A leucine in a loop, flanked by a glycine and an isoleucine, offers a nonpolar foothold on the target, a CdiI family contact-dependent growth inhibition immunity protein from an Alphaproteobacteria bacterium. The binder is an 81-residue minibinder that meets this site with its second and third helices and the loop that follows them. All effects on binding described here, like the structures behind them, are computed and have not been measured.

Target sequence: MTLLHDPNEKNACVYANERFCSIKTYSGMGLIMGDFRGKEYILLPDASEEELGQAILGALSYSRVVNRKADPELWDTEAAKIRAQKWIVGLMQRFGYKTRAAMFRKMKSCDIVMKSGMIEISPSRRERNGNLFSGEGIQKSDYIYLPDTSTPAEIGAGLKLALSRCLPKEIE

Starting binder, which serves as the first parent sequence: MSELEKELLEKIDKVKETKSQEDALELVDFVFEKLEEKGGKPLNITKRSYRRLIKVLAKEWGDETFRLNFLLFNRIEFKEE

A model of the two together, with the target as the first chain:
């Protein structure tokens, strides 16, 4: 598979709403997927910046550069749908959401990429159809860039800032 | 409409029709192949085509694959319609 990639790139993704913050390992080559063989850290909304940064670094440390030949299950569409459903239902049960729509109504999501000595945290837009997120309306100036030597507290503060830049803006 | 965008939309429509993993992976491979041909420079397609791309991929792989679509967004430059 001839794909653009940094062989030392590491990926994680954050899903955060009013009741939880999930930080998960993402892996792959070209097509980057949530990695069920990696780690997920589930924190509460009052988690410290240090705790957030530690979870981010932990999730990133499990990120793998693997192709479809090396780990075909990662890209298997039926397996992925099953894992996504289990993840959604598990969080709904744990945090008391009656519907998928309720869990995603105020959800924010950020991508985290560590490569070339830097950590990049990208805000996103939640689309009207619930659980889809895109880069629409997000400018490059909205991204947070940190050296990969940053402390966990600095990384956690960066995540909080990126979450505050997610769209649509939260209404009080 | 460019030849790139026409072929992209055809592959998107094929995935919507067949709902098969093989076609979905072929669509993804096509996108990354075109990015590699351009030396990593962004693809130039409309926002409408991009939204159709991310929607079909998210449907095939669930929520987790939508994060990849966000990453692809940073590699796509929107042209005017």
């Amino acid at each position: 598979m001839t794909l653009l990639h940094d062989p030392n790139e590491k990926n994680a993704c954050v899903y955060a709403n009013e009741r939880f913050c999930s930080i998960k390992t993402y892996s792959g080559m070209g097509l980057i997927m949530g990695d069920f063989r990696g780690k997920e850290y589930i924190l509460l909304p009052d988690a410290s910046e240090e705790e957030l940064g530690q979870a981010i670094l932990g999730a990133l440390s499990y990120s793998r550069v693997v192709n479809r030949k090396a780990d075909p299950e990662l890209w298997d569409t039926e397996a992925a749908k099953i894992r996504a459903q289990k993840w959604i239902v598990g969080l709904m049960q744990r945090f008391g959401y009656k519907t998928r729509a309720a869990m995603f109504r105020k959800m924010k999501s950020c991508d985290i990429v560590m490569k070339s000595g830097m950590i990049e945290i990208s805000p996103s837009r939640r689309e009207r159809n619930g659980n889809l997120f895109s880069g629409e309306g997000i400018q490059k100036s909205d991204y947070i860039y940190l050296p990969d030597t940053s402390t966990p507290a600095e990384i956690g503060a960066g995540l909080k800032l990126a979450l505050s830049r997610c769209l649509p803006k939260e209404i009080e | 409409m460019s030849e790139l965008e026409k072929e992209l939309l055809e592959k998107i429509d094929k995935v919507k029709e067949t709902k098969s993993q093989e076609d979905a992976l072929e669509l993804v491979d096509f996108v990354f192949e075109k990015l590699e041909e351009k030396g990593g420079k962004p693809l130039n397609i409309t926002k409408r085509s991009y939204r159709r791309l991310i929607k079909v991929l998210a449907k095939e792989w669930g929520d987790e694959t939508f994060r990849l679509n966000f990453l692809l967004f940073n590699r796509i430059e929107f042209k005017e319609e």

## Candidate 1: D63E

D63E lengthens a binder loop aspartate that hydrogen-bonds to target N131. The predicted effect is neutral, and the parent sequence stays. E63 keeps that bond, rests against target N131 and L132, and forms a salt bridge with target R100, while binder E36 leaves target L4. The added contacts bring no clear net gain.

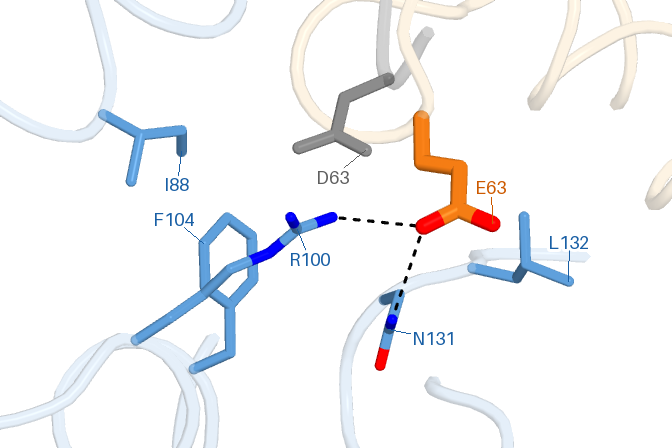
D63E is shown near target R100, N131 and L132, with the old side chain gray, the new one orange and target residues blue. Dashes in these pictures mark polar contacts in a single prediction; the description keeps to bonds found in a majority of the models.

## Candidate 2: N74F

N74F places an aromatic ring where a binder loop asparagine touches and hydrogen-bonds to target Y143. The mutation is predicted to destabilize the complex strongly and is dropped. The binder can no longer be placed reliably, so its contacts are unknown. The lost amide or the added bulk may be responsible.

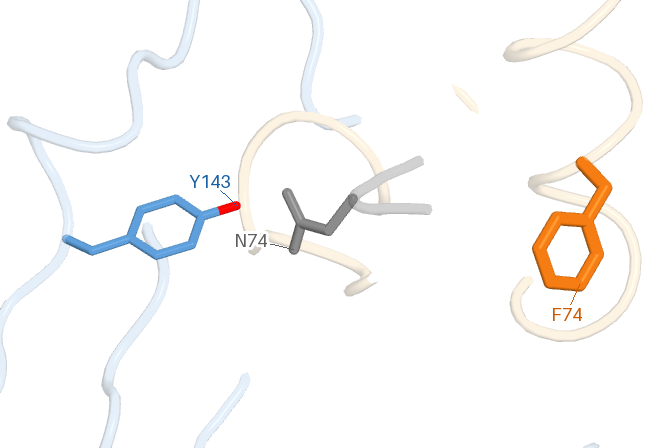
N74F is overlaid on the parent's pose beside target Y143.

## Candidate 3: D63N

D63N removes the charge from the binder aspartate bonded to target N131. Predicted stability is about the same, so the parent sequence remains. N63 bonds to both the backbone and side chain of N131. As the binder shifts, its E64 gains target Y26 and W87, while its L68, F70 and F73 each give up a contact, changes that may cancel out.

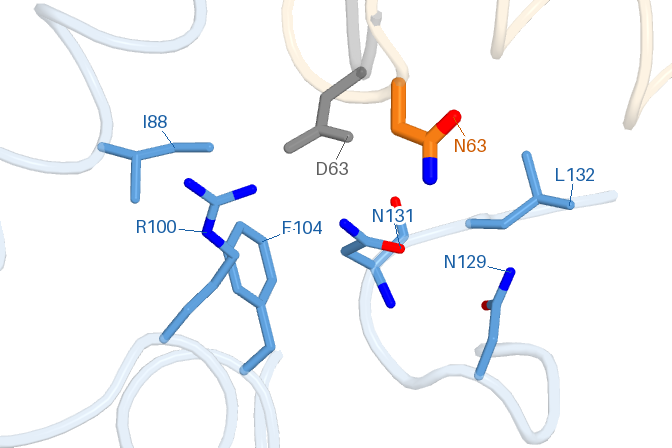
D63N appears with target R100, N131 and L132.

## Candidate 4: L68P

L68P substitutes proline for a binder loop leucine lying against target L31. The predicted effect is positive, and this candidate becomes the parent sequence. P68 has no persistent target contact, but binder L35 reaches target L4, and binder E64 meets target W87 and bonds through its backbone to target Y26. Proline restricts backbone rotation, so it may help indirectly by favoring a loop shape that fits the site.

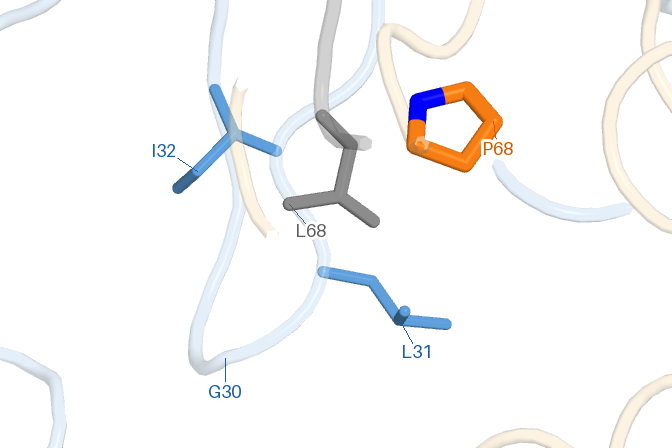
L68P is drawn beside target G30, L31 and I32.

## Candidate 5: F73Y

F73Y adds a hydroxyl to the binder loop ring that rests on target G135. This is predicted to destabilize the complex and is not kept. Y73 finds no lasting partner, although binder E36 gains target T2. Glycine lets a side chain approach the backbone closely, and a polar hydroxyl may be hard to accommodate there.

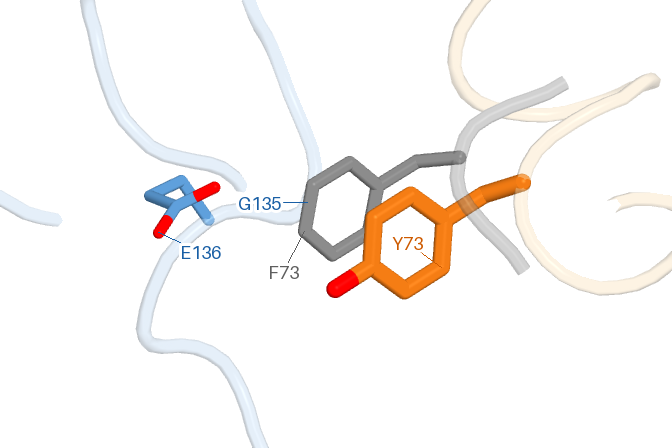
F73Y is shown with target G135 and E136.

## Candidate 6: L25V

In the binder's second helix, L25V shortens a side chain that leans on target R68. The predicted effect is negative, and leucine stays. V25 still touches R68, so the contacts alone do not explain the result. Valine's shorter reach and lower helix propensity are possible causes.

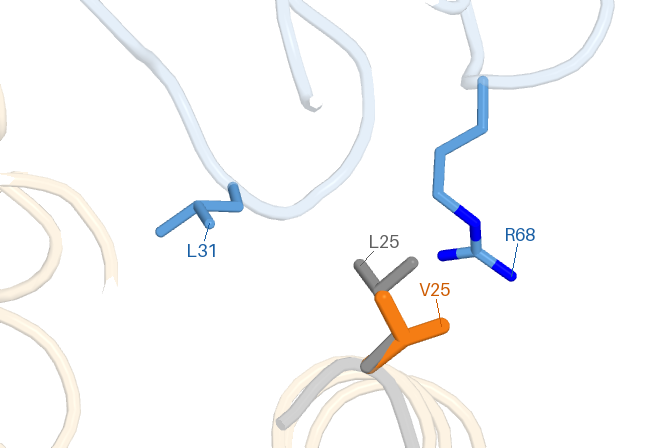
L25V appears alongside target L31 and R68.

## Candidate 7: D29N

One helical turn along the binder, D29N neutralizes the aspartate that forms a salt bridge with target R68. A large destabilization is predicted, and the mutation is discarded. N29 holds no steady contact, binder W61 loses target M33 and the backbone of target W75, and binder D63 no longer rests on target N131. The charge pair probably helps seat neighboring parts of the interface.

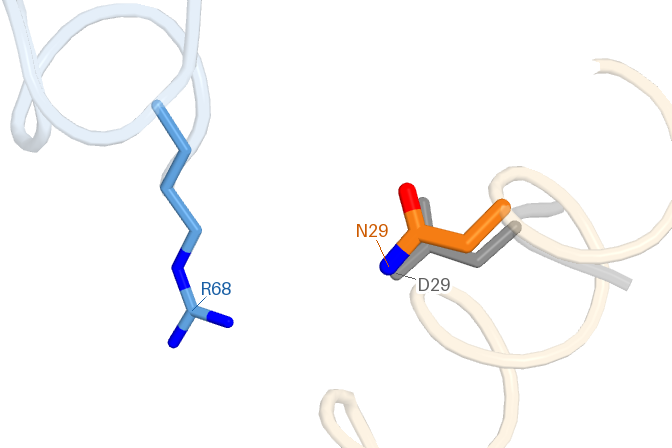
D29N is drawn with target R68.

## Candidate 8: K59G

K59G removes a side chain in the binder's third helix that only grazes target K81. The mutation is predicted to destabilize the complex, so lysine is retained. G59 remains marginally in touch with K81, and the salt bridge between binder K47 and target E136 disappears. Glycine's flexibility may loosen the helix, which could matter even where direct contact is minimal.

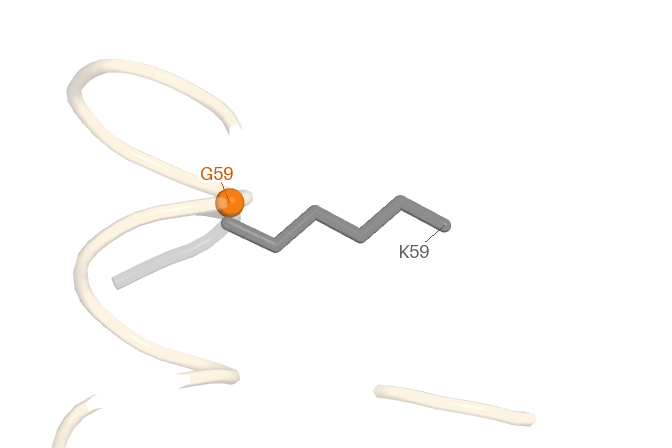
K59G is shown with no target residue close enough to draw.

## Candidate 9: F73L

F73L exchanges the binder ring on target G135 for an aliphatic side chain. The prediction is essentially unchanged, and the parent sequence keeps phenylalanine. L73 still covers G135, while binder W61 gains packing against target W75 and binder T65 leaves target A84. Together with F73Y, this suggests that nonpolar character matters more here than aromaticity.

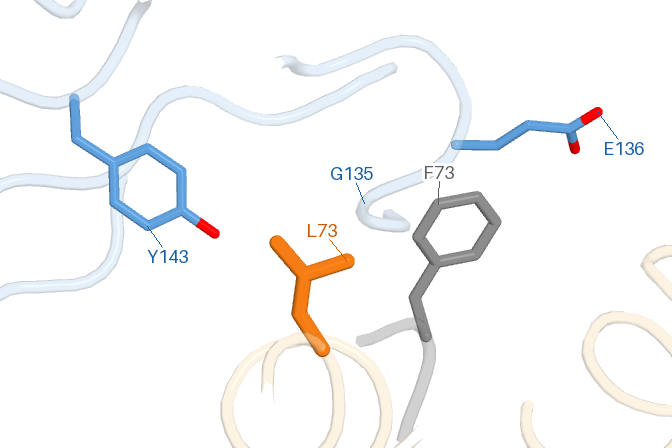
F73L appears with target G135, E136 and Y143.

## Candidate 10: F66Y

F66Y adds a hydroxyl to a binder loop phenylalanine nestled against target L31 and M33. Its predicted effect is negative, and it is set aside. Y66 moves to target G34 as the binder shifts. Binder T65 loses its backbone bond to G34, and binder E64 leaves target W87. The nonpolar patch probably suits a plain ring better.

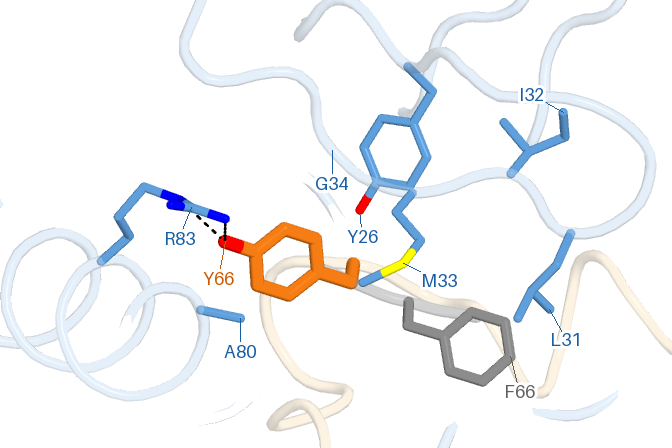
F66Y is shown among target L31, M33 and G34.

## Candidate 11: D63E

D63E is now made in the parent sequence carrying P68, where binder D63 rests against target N131. It is predicted to stabilize the complex greatly, and D63E/L68P becomes the parent sequence. The binder repositions, with E63 on target L132, E64 on target N131, and T65 against target W87 and backbone-bonded to target Y26. Some polar contacts are lost, including the bridge from binder K47 to target E136. Because the same mutation is neutral in candidate 1, its benefit appears to depend on proline, perhaps through the shape of the loop.

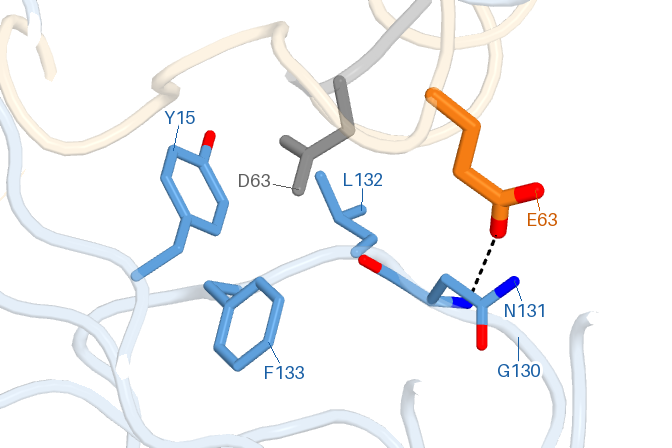
D63E is drawn with target Y15, N131, L132 and F133.

## Candidate 12: R67K

R67K alters a binder loop arginine that lies against target C13 and Y26, hydrogen-bonds to target Y15 and S109, and pairs with target D111. The predicted effect is strongly negative, so arginine stays. K67 bonds to target N11 and touches target Y26, I32 and D111, but the original hydrogen bonds and salt bridge are gone. Lysine's single amine apparently cannot serve several partners as the broad guanidinium group does.

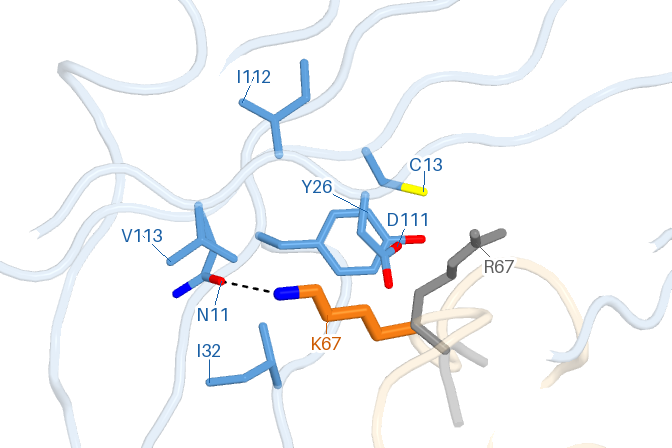
R67K appears among target N11, C13, Y26 and D111.

## Candidate 13: N69D

N69D puts a negative charge on a binder loop residue that touches and hydrogen-bonds to target D111. The complex is predicted to be far less stable, and the parent sequence stands. D69 turns to target S134 and the backbone of G135, while binder R67 loses target Y15. Replacing a hydrogen-bond donor with a carboxylate probably causes repulsion from D111.

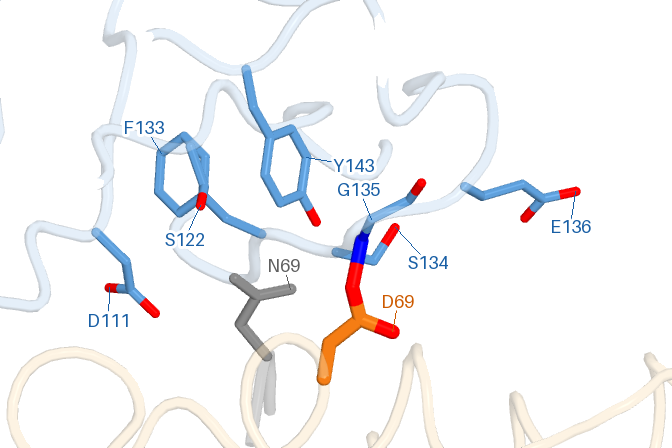
N69D is shown with target D111, S134 and G135.

## Candidate 14: I54E

I54E introduces an acid where the binder's third helix presses on target L132. It is predicted to destabilize the complex severely and is not carried forward. E54 only brushes target F133 and S134, and binder A58 also loses L132. New salt bridges from binder R51 and E60 do not compensate, suggesting that this leucine needs nonpolar cover from the helix.

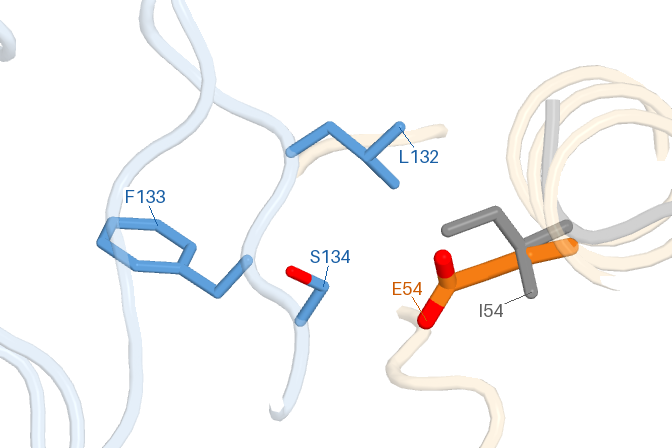
I54E is drawn near target L132, F133 and S134.

## Candidate 15: Y50R

Y50R replaces a tyrosine in the same binder helix that lightly touches target S134 and G135. A large negative effect is predicted, and tyrosine is kept. R50 has no consistent partner, and in the shifted pose binder I54 and A58 both leave target L132. The ring may help position the helix, though its own faint contacts do not explain so large an effect.

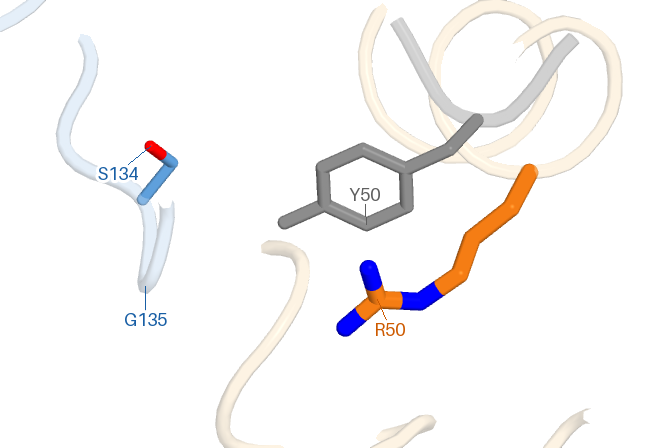
Y50R appears beside target S134 and G135.

## Candidate 16: Q21K

Q21K changes a glutamine in the binder's second helix that rests on target T77 and bonds to its backbone. The predicted effect is sharply negative, leaving the parent sequence in place. K21 still touches T77 and gains a salt bridge with target D76, but the backbone bond is lost, and binder T65 loses contacts with target Y26 and A84. The amide's directional bond may position the binder better than the new charge pair.

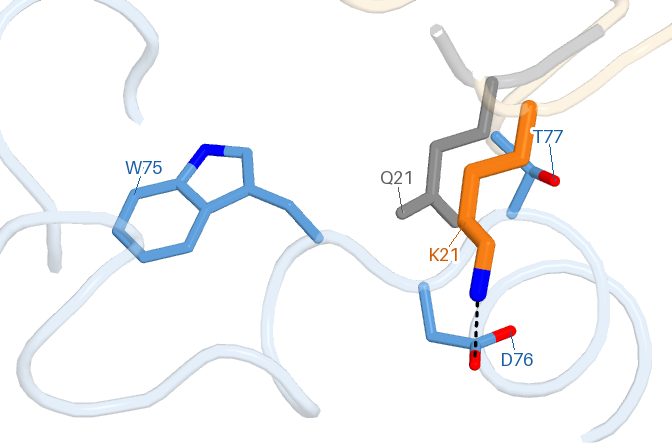
Q21K is shown with target W75, D76 and T77.

## Candidate 17: E64Y

E64Y replaces a binder loop glutamate lodged among target I88, R100, F104 and N131. That glutamate forms a salt bridge with R100, a hydrogen bond with N131 and a backbone bond to target Y15. The mutation is predicted to destabilize the complex greatly and is dropped. Y64 keeps these neighbors and adds target G130, but loses the salt bridge and bonds to N131 through the backbone instead. Extra packing seems a poor substitute for a charge that complements R100.

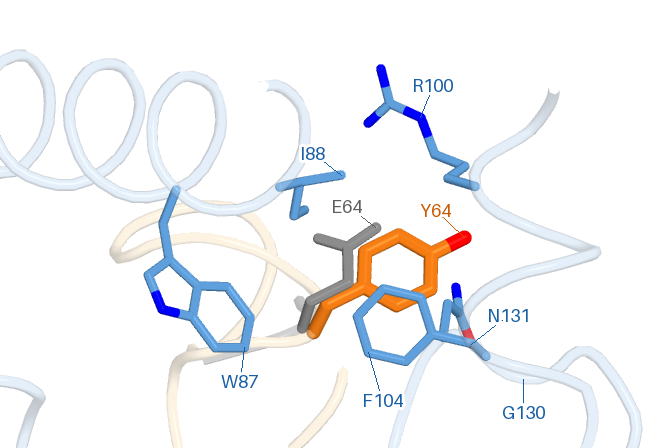
E64Y is drawn among target I88, R100, F104 and N131.

## What the predictions favor

The best design overall is candidate 11, D63E/L68P. Its interface is modelled with confidence, and its complex is predicted to be far more stable than the starting one.

Final sequence: MSELEKELLEKIDKVKETKSQEDALELVDFVFEKLEEKGGKPLNITKRSYRRLIKVLAKEWGEETFRPNFLLFNRIEFKEE

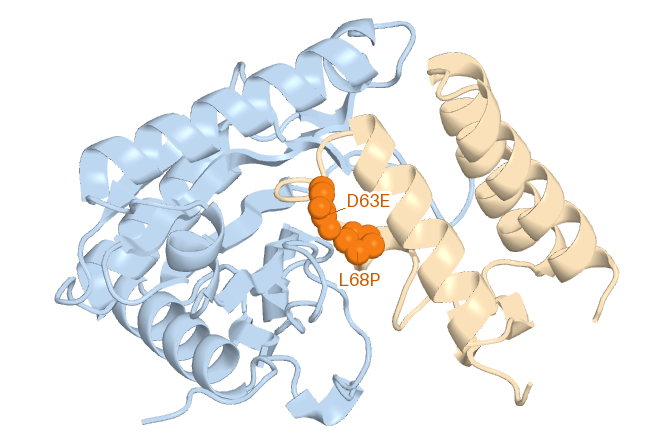
The whole final complex is shown with the target pale blue, the binder pale orange and the side chains that differ from the start as orange spheres.

The predictions favor a binder loop with P68 and E63 together, both touching target L132 in the final model. Within that loop, they favor an acid at 64 for target R100, arginine at 67 for target Y15, S109 and D111, and a neutral amide at 69 for D111. Nonpolar side chains suit binder position 66, against target L31, and position 73, which ends up against target I138, Q139 and Y143.

On the binder's helices, the favored residues are glutamine at 21 for the target T77 backbone, leucine at 25 and aspartate at 29 for target R68, and a hydrophobic residue at 54 for target L132. Binder W61 covers target L31, M33 and T77, although no mutation tests it.

The predictions disfavor hydroxyls on the binder rings at 66 and 73, phenylalanine at 74, glycine at 59 and arginine at 50. They also weigh heavily against removing the binder charges that pair with target R68 and R100, or placing an acid at binder position 54 or 69.